The target is a peptidase propeptide and YPEB domain-containing protein from Pseudoalteromonas; the sequence shown may be only one domain of it.

Target sequence: MHYFNIIFLVLILSFPSFTDANNRAKQKAIGKKQAASLVQQKYPGKVLKIKDFKKHYKVRVLQPKGRVLDVTVNKKSGLVKKGKN

Starting binder, a nanobody numbered sequentially along the chain shown: QVQLQESGGGLVQPGGSLRLSCIASGRTFSDALLGWFRQVPGKERTFVSGIDNENGDTYYVNSVKGRFTISRDRAKNTVYLQMNSLKPEDTAVYYCAAWDFDGWREYWGQGTQVTVSS

Modelled complex:
Amino acid sequence: MHYFNIIFLVLILSFPSFTDANNRAKQKAIGKKQAASLVQQKYPGKVLKIKDFKKHYKVRVLQPKGRVLDVTVNKKSGLVKKGKN
Amino acid sequence: QVQLQESGGGLVQPGGSLRLSCIASGRTFSDALLGWFRQVPGKERTFVSGIDNENGDTYYVNSVKGRFTISRDRAKNTVYLQMNSLKPEDTAVYYCAAWDFDGWREYWGQGTQVTVSS
Repeated sequence: MHYFNIIFLVLILSFPSFTDANNRAKQKAIGKKQAASLVQQKYPGKVLKIKDFKKHYKVRVLQPKGRVLDVTVNKKSGLVKKGKN
Repeated sequence: QVQLQESGGGLVQPGGSLRLSCIASGRTFSDALLGWFRQVPGKERTFVSGIDNENGDTYYVNSVKGRFTISRDRAKNTVYLQMNSLKPEDTAVYYCAAWDFDGWREYWGQGTQVTVSS
């Protein structure tokens, strides 16, 4: 009669997130949009520039207090690291 | 050896104008952010304006938008800051800076004093 159903069983959320992570790591390299998002999560600020290299992106960020920061994003792992000084 | 040298600072009345210049020597910065910071005694340097030397994109802090204009002359390896409608709050030492994207290095000039006072 009514929509009253039904709990979606959250028990199924045990789906294989660990397995999914491994499989997804094999499938595709990280694109520019995703790289910018990963950088902003770790270093909040305005992304000024992204350069595309063979194994990584170089990303320039202007942070809220005006600091300029250059970082790399690994295309396979998504690891964000500060560049050299 | 890379050097940045500012010029064009001085004393000016409120509402006046100044043009800062920064000449880079020792190398050409093909892919760098060139810019200006300012510092009031006892405080940290703060960003004023920048220009991407490769593509010409410009950036400004909100307090100077519409009053300051950054530009560059790539042939002279020089960046300029035209400062119009100056206010006492613009009084500071102005530093030229370059962030070399290819070399992962930052460079700073020695600074030039700008004083806006009646």

Every structure and every effect on binding described here is a computed prediction, and none has been measured.

Problem: The starting nanobody is the best design so far. A variant of it carries p.Phe101His in CDR3. How does it compare?

Solution: The mutation is predicted to be damaging, so the starting design stays. Phe101 packs against a broad patch of the target (Lys49, Lys51, Lys58, Val59, Arg60 and Asp70), and its backbone hydrogen-bonds to Lys58. With His101, the model no longer settles on a clear placement for the binder. Histidine's ring is smaller and more polar, which probably suits this packing less well.

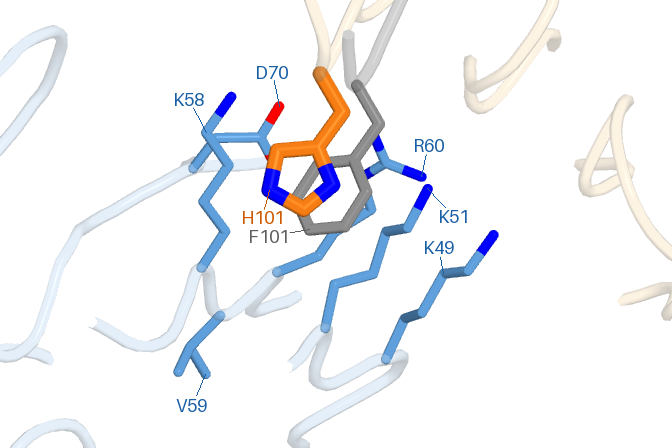
The p.Phe101His mutation, with the old side chain in gray, the new one in orange, and target residues Lys49, Lys51, Lys58, Val59, Arg60 and Asp70 in blue. Only one of the repeated predictions is pictured each time, with dashes for its possible hydrogen bonds; the discussion ignores those that don't recur across predictions.

Problem: The next residue in CDR3 is Asp102. What is the expected effect of p.Asp102Pro on the starting design?

Solution: This variant is inferior by the score and is not kept. In the starting design, Asp102 forms a salt bridge with the target's Lys51. Once proline replaces it, no reliable binding arrangement is predicted. Proline carries no charge, so it cannot pair with a lysine, and that loss is a likely part of the problem.

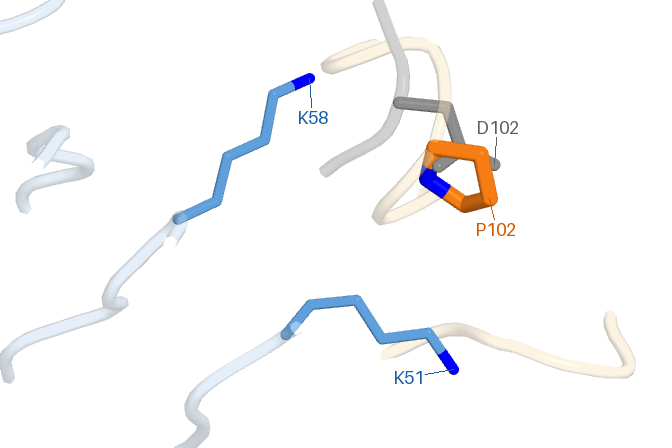
The p.Asp102Pro mutation beside target residues Lys51 and Lys58.

Problem: Two mutations are made together in the starting design: p.Leu33Ile/p.Glu106Asp, the first in CDR1 and the second in CDR3. Both are conservative. Does the pair help, hurt or make no difference?

Solution: The pair is predicted to be damaging, and the best design so far is unchanged. Leu33 packs on the target's Arg60 and Val68, while Glu106 has no steady contact. In the variant, neither new residue can be placed with confidence. The contacts do not explain why such mild changes should cost so much, and nothing here shows which of the two is responsible.

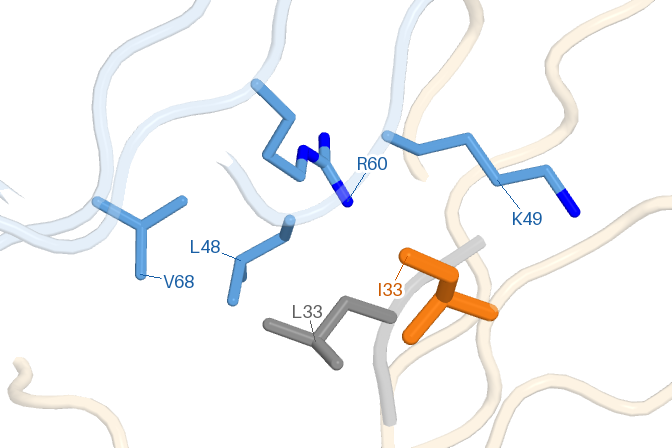
The p.Leu33Ile mutation beside target residues Leu48, Lys49, Arg60 and Val68.

Problem: Tyr59 lies in CDR2. What happens when the starting design takes p.Tyr59Ala?

Solution: By the score the variant is inferior, and it is set aside. Tyr59 rests its ring against the target's Lys46 and Leu48. With Ala59 the predicted complex loses its definition. Alanine is probably too small to fill the space that the tyrosine ring covers.

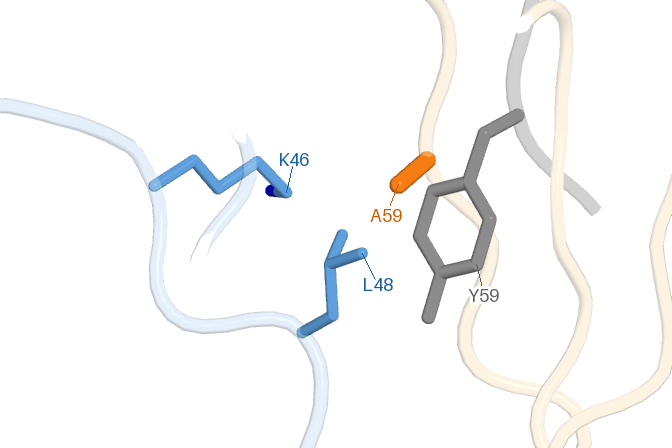
The p.Tyr59Ala mutation beside target residues Lys46 and Leu48.

Problem: Also in CDR2, p.Asp52Met swaps an acid for a long hydrophobic side chain. How does the starting design take it?

Solution: The mutation is tolerated: the score hardly moves, and the starting design remains the best so far. Asp52 has a salt bridge with the target's Lys49, whereas Met52 makes only marginal contact with Leu48 and Lys49. The whole binder also shifts. Phe37 moves from Gly66 to Val68, Thr46 packs on Gly66, and the backbone of Phe47 hydrogen-bonds to that of Gly66. In exchange, Leu33 leaves Arg60 and Glu54 loses its salt bridge with Lys49. The new framework contacts may offset the lost charge pairs.

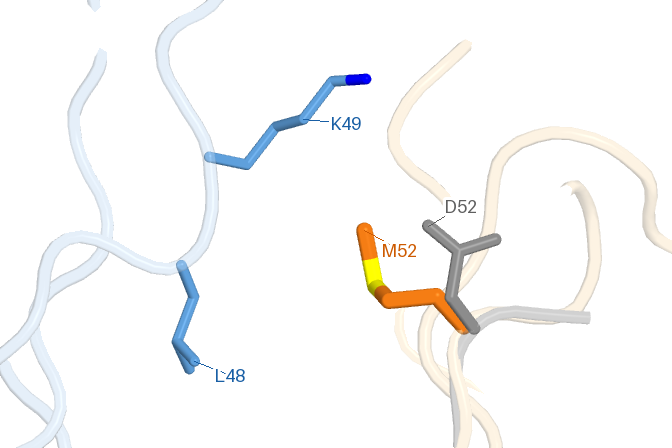
The p.Asp52Met mutation beside target residues Lys49 and Leu48, with the old binder laid onto the new pose.

Problem: Trp99 is a large aromatic residue in CDR3. What does p.Trp99Ala do to the starting design?

Solution: It is predicted to be damaging, and the variant is dropped. Trp99 packs on the target's Val68, and its backbone hydrogen-bonds to Arg60. No dependable placement is predicted with Ala99. The likeliest reason is size, since alanine has too little side chain to replace the lost packing.

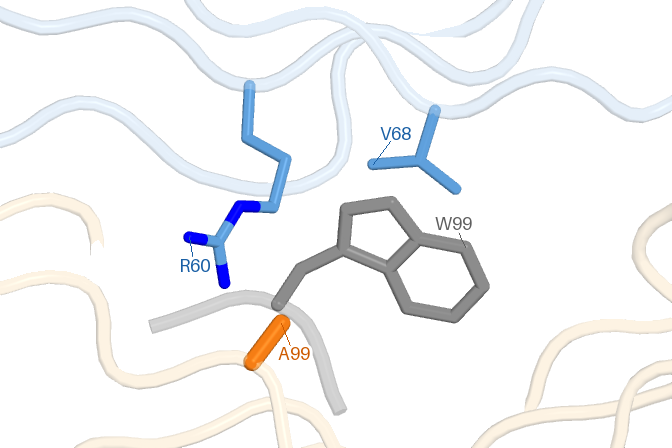
The p.Trp99Ala mutation beside target residues Arg60 and Val68.

Problem: Two CDR3 mutations are combined in the starting design: p.Gly103Glu/p.Glu106Asp. Neither original residue has a steady contact with the target. What does the pair do?

Solution: The pair is predicted to be strongly advantageous, and this variant becomes the best design so far. Asp106 now forms a salt bridge with the target's Arg60, while Glu103 touches nothing steadily. The binder shifts as well: Phe37 moves from Gly66 to Val68, Glu44 packs on Arg67, and Thr46 packs on Gly66. Leu33 loses Arg60, and Asp52 loses its salt bridge with Lys49. The new pairing of opposite charges at Arg60 probably contributes, but the two mutations arrive together and the gain cannot be divided between them.

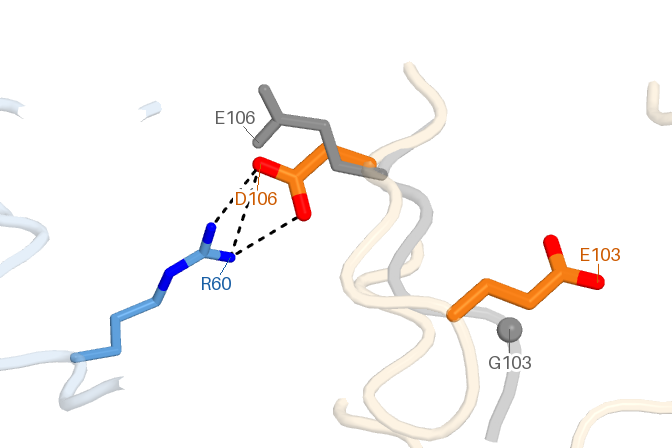
The p.Gly103Glu/p.Glu106Asp mutations beside target residue Arg60, with the old binder laid onto the new pose.

Problem: The best design so far now carries Glu103 and Asp106. In CDR1, it is given p.Asp31Ser. Is the smaller, neutral residue acceptable?

Solution: This variant is inferior by the score, so Asp31 is retained. Asp31 forms salt bridges with the target's Lys49 and Lys51; Ser31 has only a slight contact with Lys49. Elsewhere, Asp102 loses its salt bridge with Lys51, and Trp104 loses a hydrogen bond to Asp70. Serine has no charge to offer the two lysines, which probably accounts for much of the loss.

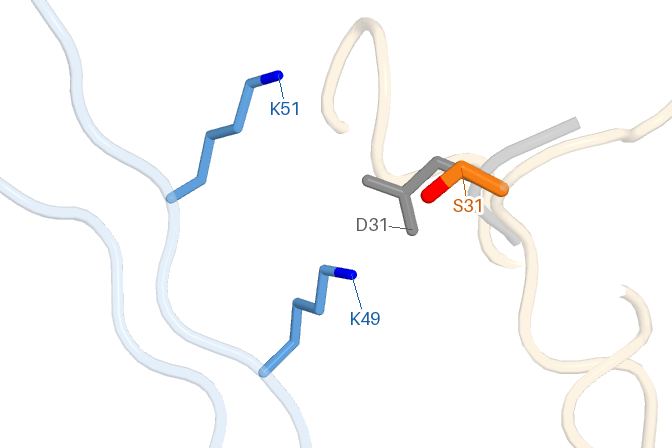
The p.Asp31Ser mutation beside target residues Lys49 and Lys51.

Problem: At the same CDR1 position, p.Asp31Glu keeps the negative charge and lengthens the side chain. How does it fare?

Solution: The mutation is predicted to be severely damaging, and the best design so far stands. Glu31 keeps the salt bridge with the target's Lys51 but not the one with Lys49. The binder shifts: Leu33 gains Leu48 and Arg60, and Phe47 gains Leu48, but Trp99 loses Leu48 and Val68, and Trp104 loses Lys49. Since the charge is preserved, the extra length is the likely culprit.

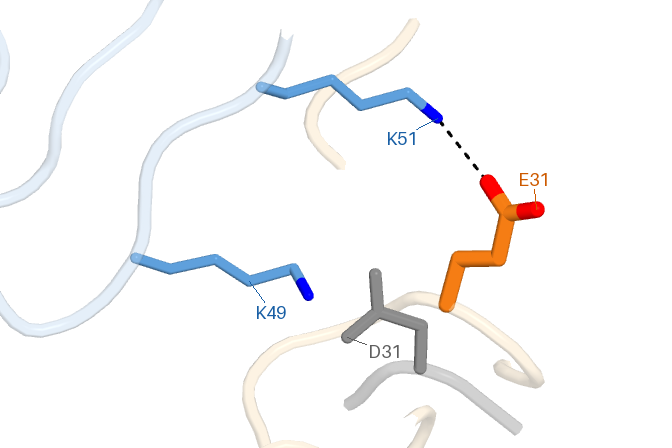
The p.Asp31Glu mutation beside target residues Lys49 and Lys51.

Problem: Position 101 in CDR3 comes up again, this time with p.Phe101Leu in the best design so far. Can a non-aromatic hydrophobic residue stand in?

Solution: By the score it is far inferior, and Phe101 stays. Leu101 still packs on the target's Lys49, just as Phe101 does in this design. Around it, Asp52 gains a salt bridge with Lys49 and Trp99 packs on Lys49, but Trp99 gives up Leu48 and Val68, and Trp104 gives up Lys49. The direct contact survives, so the loss may reflect the missing aromatic ring and the rearranged neighbors.

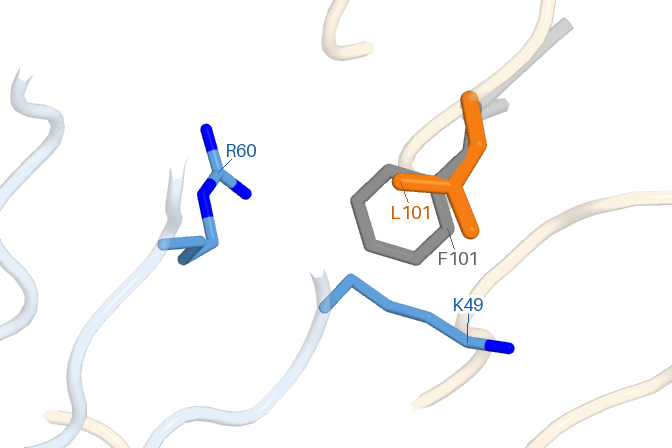
The p.Phe101Leu mutation beside target residues Lys49 and Arg60.

Problem: In CDR3, p.Asp106Asn removes a negative charge while barely changing the size of the side chain. What is the predicted result?

Solution: The result is heavily damaging, and Asp106 is kept. The salt bridge with the target's Arg60 becomes a hydrogen bond. Glu44 also loses Arg67, Trp99 loses Leu48, and Trp104 loses Lys49. With size nearly constant, the lost charge is the most plausible cause.

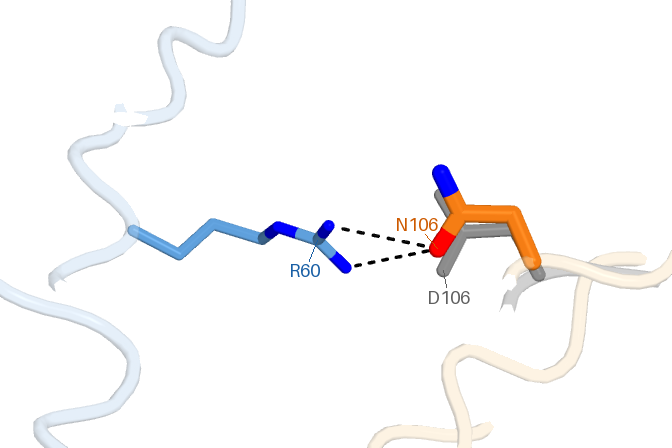
The p.Asp106Asn mutation beside target residue Arg60.

Problem: In CDR1, p.Leu33Ile is now made alone in the best design so far. What does it do here?

Solution: It is predicted to be advantageous, and the variant becomes the best design so far. Leu33 has no steady target contact in this design, while Ile33 packs on the target's Leu48. Asp52 regains a salt bridge with Lys49 and Phe101 adds Arg60, although Glu44 loses Arg67 and Asp102 loses its salt bridge with Lys51. The new contact between two hydrophobic side chains plausibly helps. The same mutation belonged to a damaging pair in the starting design, so its value may depend on its surroundings.

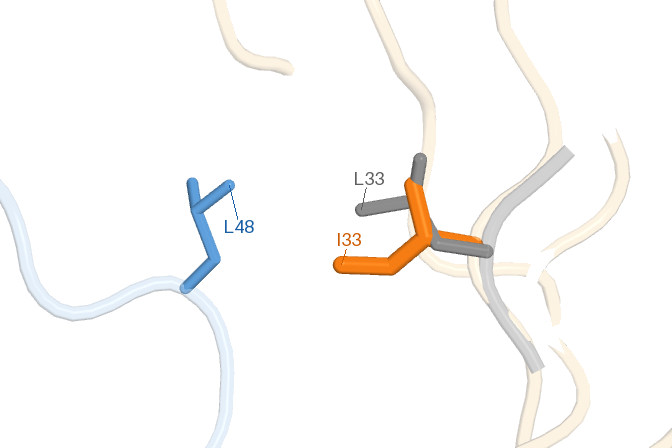
The p.Leu33Ile mutation beside target residue Leu48.

Problem: Position 31 in CDR1 is tested with p.Asp31Gln, a longer, neutral but polar residue. Does polarity suffice?

Solution: It does not, according to the model: the variant is inferior by the score and goes no further. Asp31 has salt bridges with the target's Lys49 and Lys51, and Gln31 has no steady contact at all. Glu54 picks up a salt bridge with Lys49, and the backbone of Phe101 hydrogen-bonds to Lys51, yet these gains do not make up the difference. The missing negative charge is again a likely reason.

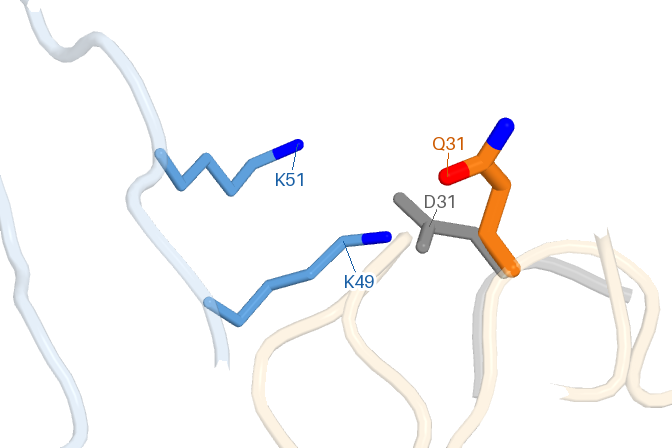
The p.Asp31Gln mutation beside target residues Lys49 and Lys51.

Problem: Two CDR3 mutations go together into the best design so far: p.Trp99Leu/p.Arg105Val. What follows?

Solution: The pair is predicted to be very damaging and is rejected. Trp99 packs on the target's Leu48, Arg60 and Val68; Leu99 only grazes Arg60 and Val68. Arg105 has no steady contact, and Val105 just reaches Arg60. Ile33 and Asp52 now pack on Lys49, and Glu54 forms a salt bridge with it, but Asp31 loses its own salt bridge there and Trp104 loses Lys51 and Val59. Leucine's smaller bulk may explain the weaker packing at 99, though the share of each mutation is unknown.

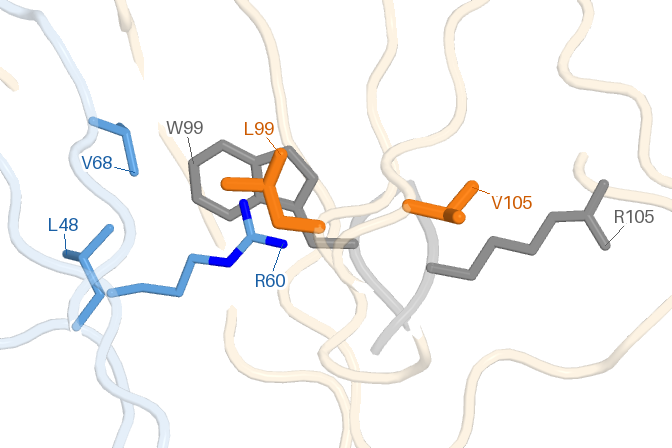
The p.Trp99Leu/p.Arg105Val mutations beside target residues Leu48, Arg60 and Val68.

Problem: The same CDR3 tryptophan is replaced singly by a long, flexible residue, p.Trp99Met. How does this compare with the best design so far?

Solution: The variant is superior by the score and takes over as the best design so far. Met99 packs only on the target's Arg60, giving up Leu48 and Val68. Meanwhile Asp102 recovers its salt bridge with Lys51, and the backbone of Phe101 hydrogen-bonds to Lys51, while Asp52 loses Lys49. Methionine's flexibility may let the neighboring residues settle better, but its own contacts alone would not predict a gain.

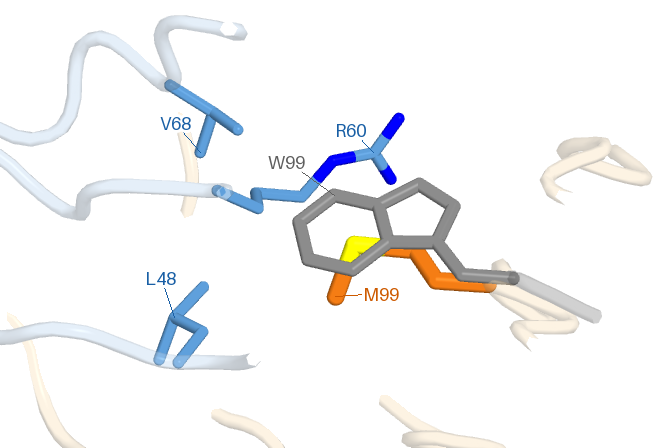
The p.Trp99Met mutation beside target residues Leu48, Arg60 and Val68.

Problem: In CDR2, p.Asp57Lys reverses a charge in the best design so far. Does that matter?

Solution: Hardly: the mutation is tolerated, with no clear change in the score, and it is not carried forward. Asp57 has no steady target contact, and Lys57 ends up near the target's Lys46, which has the same charge. Any repulsion is probably mild, as no established contact is lost.

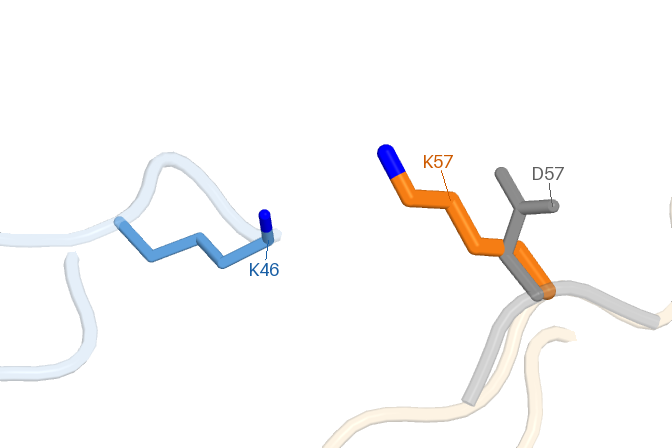
The p.Asp57Lys mutation beside target residue Lys46.

Problem: Position 101 in CDR3 is now given a larger aromatic residue, p.Phe101Trp. Is a bigger ring system better?

Solution: The mutation is predicted to be profoundly damaging, so Phe101 remains. In the best design so far, Phe101 packs on the target's Lys49 and Arg60, and its backbone hydrogen-bonds to Lys51. With Trp101, the model finds no trustworthy placement. Aromaticity is retained, so the added bulk is the likelier difficulty.

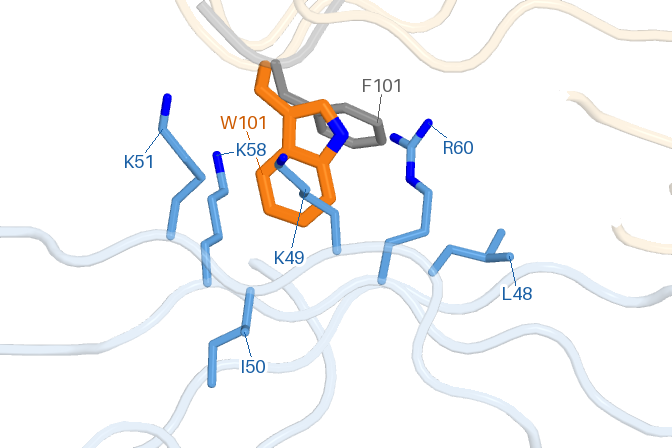
The p.Phe101Trp mutation, laid onto the earlier design's pose, beside target residues Leu48, Lys49, Ile50, Lys51, Lys58 and Arg60.

Problem: Two aromatic residues are replaced at once, p.Tyr59Leu in CDR2 and p.Trp104Gln in CDR3, giving p.Tyr59Leu/p.Trp104Gln. What is the outcome?

Solution: The variant is far inferior by the score and is discarded. Tyr59 packs on the target's Lys46 and Leu48. Trp104 packs on Lys49, Lys51, Lys58, Val59, Arg60 and Asp70, and also hydrogen-bonds to Asp70. After both mutations, the position of the binder becomes uncertain. Losing two aromatic surfaces is a reasonable explanation, but the pair does not show which loss weighs more.

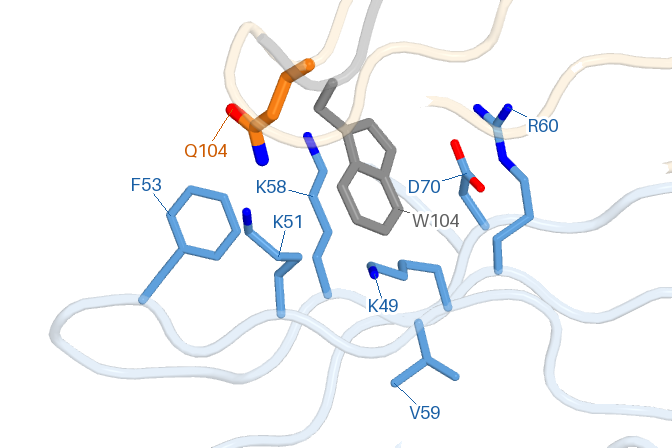
The p.Trp104Gln mutation, laid onto the earlier design's pose, beside target residues Lys49, Lys51, Phe53, Lys58, Val59, Arg60 and Asp70.

Problem: Two acidic CDR2 residues are changed together in the best design so far: p.Glu54Ser/p.Asp57Lys. How much do they matter?

Solution: The pair is tolerated; the score stays about level, and the best design so far is not replaced. Glu54 has only a faint contact with the target's Lys49, and Ser54 has none. Position 57 has no steady contact before or after. With so little contact to lose, a small effect is unsurprising.

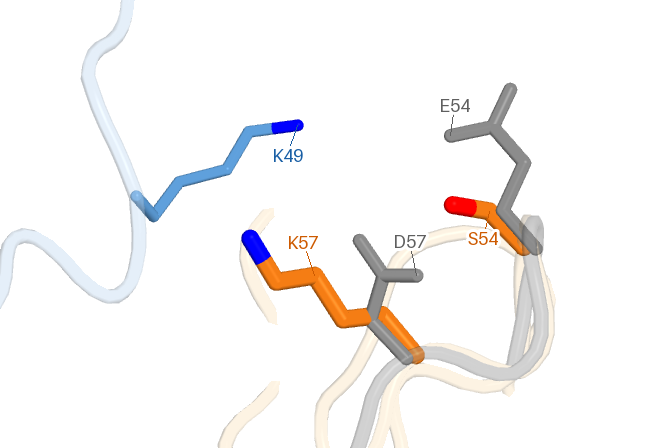
The p.Glu54Ser/p.Asp57Lys mutations beside target residue Lys49.

The overall best is therefore the design carrying p.Leu33Ile/p.Trp99Met/p.Gly103Glu/p.Glu106Asp, which is far superior to the starting nanobody by the score.

Final binder sequence: QVQLQESGGGLVQPGGSLRLSCIASGRTFSDAILGWFRQVPGKERTFVSGIDNENGDTYYVNSVKGRFTISRDRAKNTVYLQMNSLKPEDTAVYYCAAMDFDEWRDYWGQGTQVTVSS

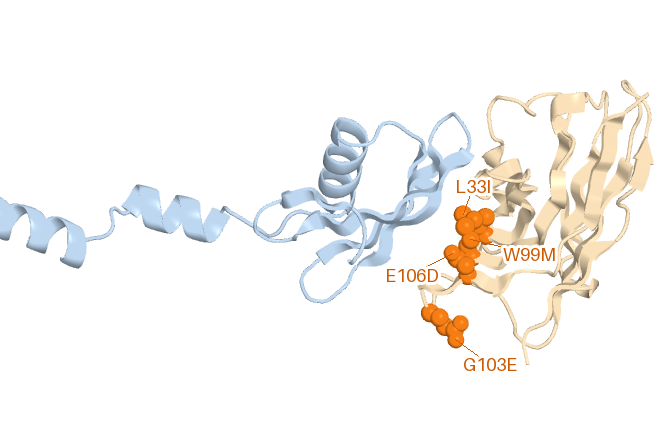
The whole final complex, with the target in pale blue, the binder in pale orange, and the side chains that differ from the start shown as orange spheres.

What does this target want from a binder? The predictions favor acids placed precisely against its basic residues. Binder position 31 calls for aspartate facing Lys49 and Lys51: neutral serine and glutamine score worse, and longer glutamate much worse. At 106, aspartate pairs with Arg60, and losing its charge is costly, although its arrival coincided with Glu103. Asp102, facing Lys51, is worth keeping away from proline.

Position 101 favors phenylalanine over histidine, leucine or tryptophan. Tyr59 should not shrink to alanine. Trp104 has broad contacts and looks worth keeping, but it was only changed alongside Tyr59. At 33, isoleucine is favored in the improved design, where it meets Leu48. At 99, methionine is preferred to tryptophan, and alanine is to be avoided; leucine did badly only in company with Val105, so its own effect remains open.

Positions 54 and 57 appear permissive, as does 52 in the starting design, but none of the changes tried there brought a predicted gain. Whether any of these nanobodies really binds is unknown.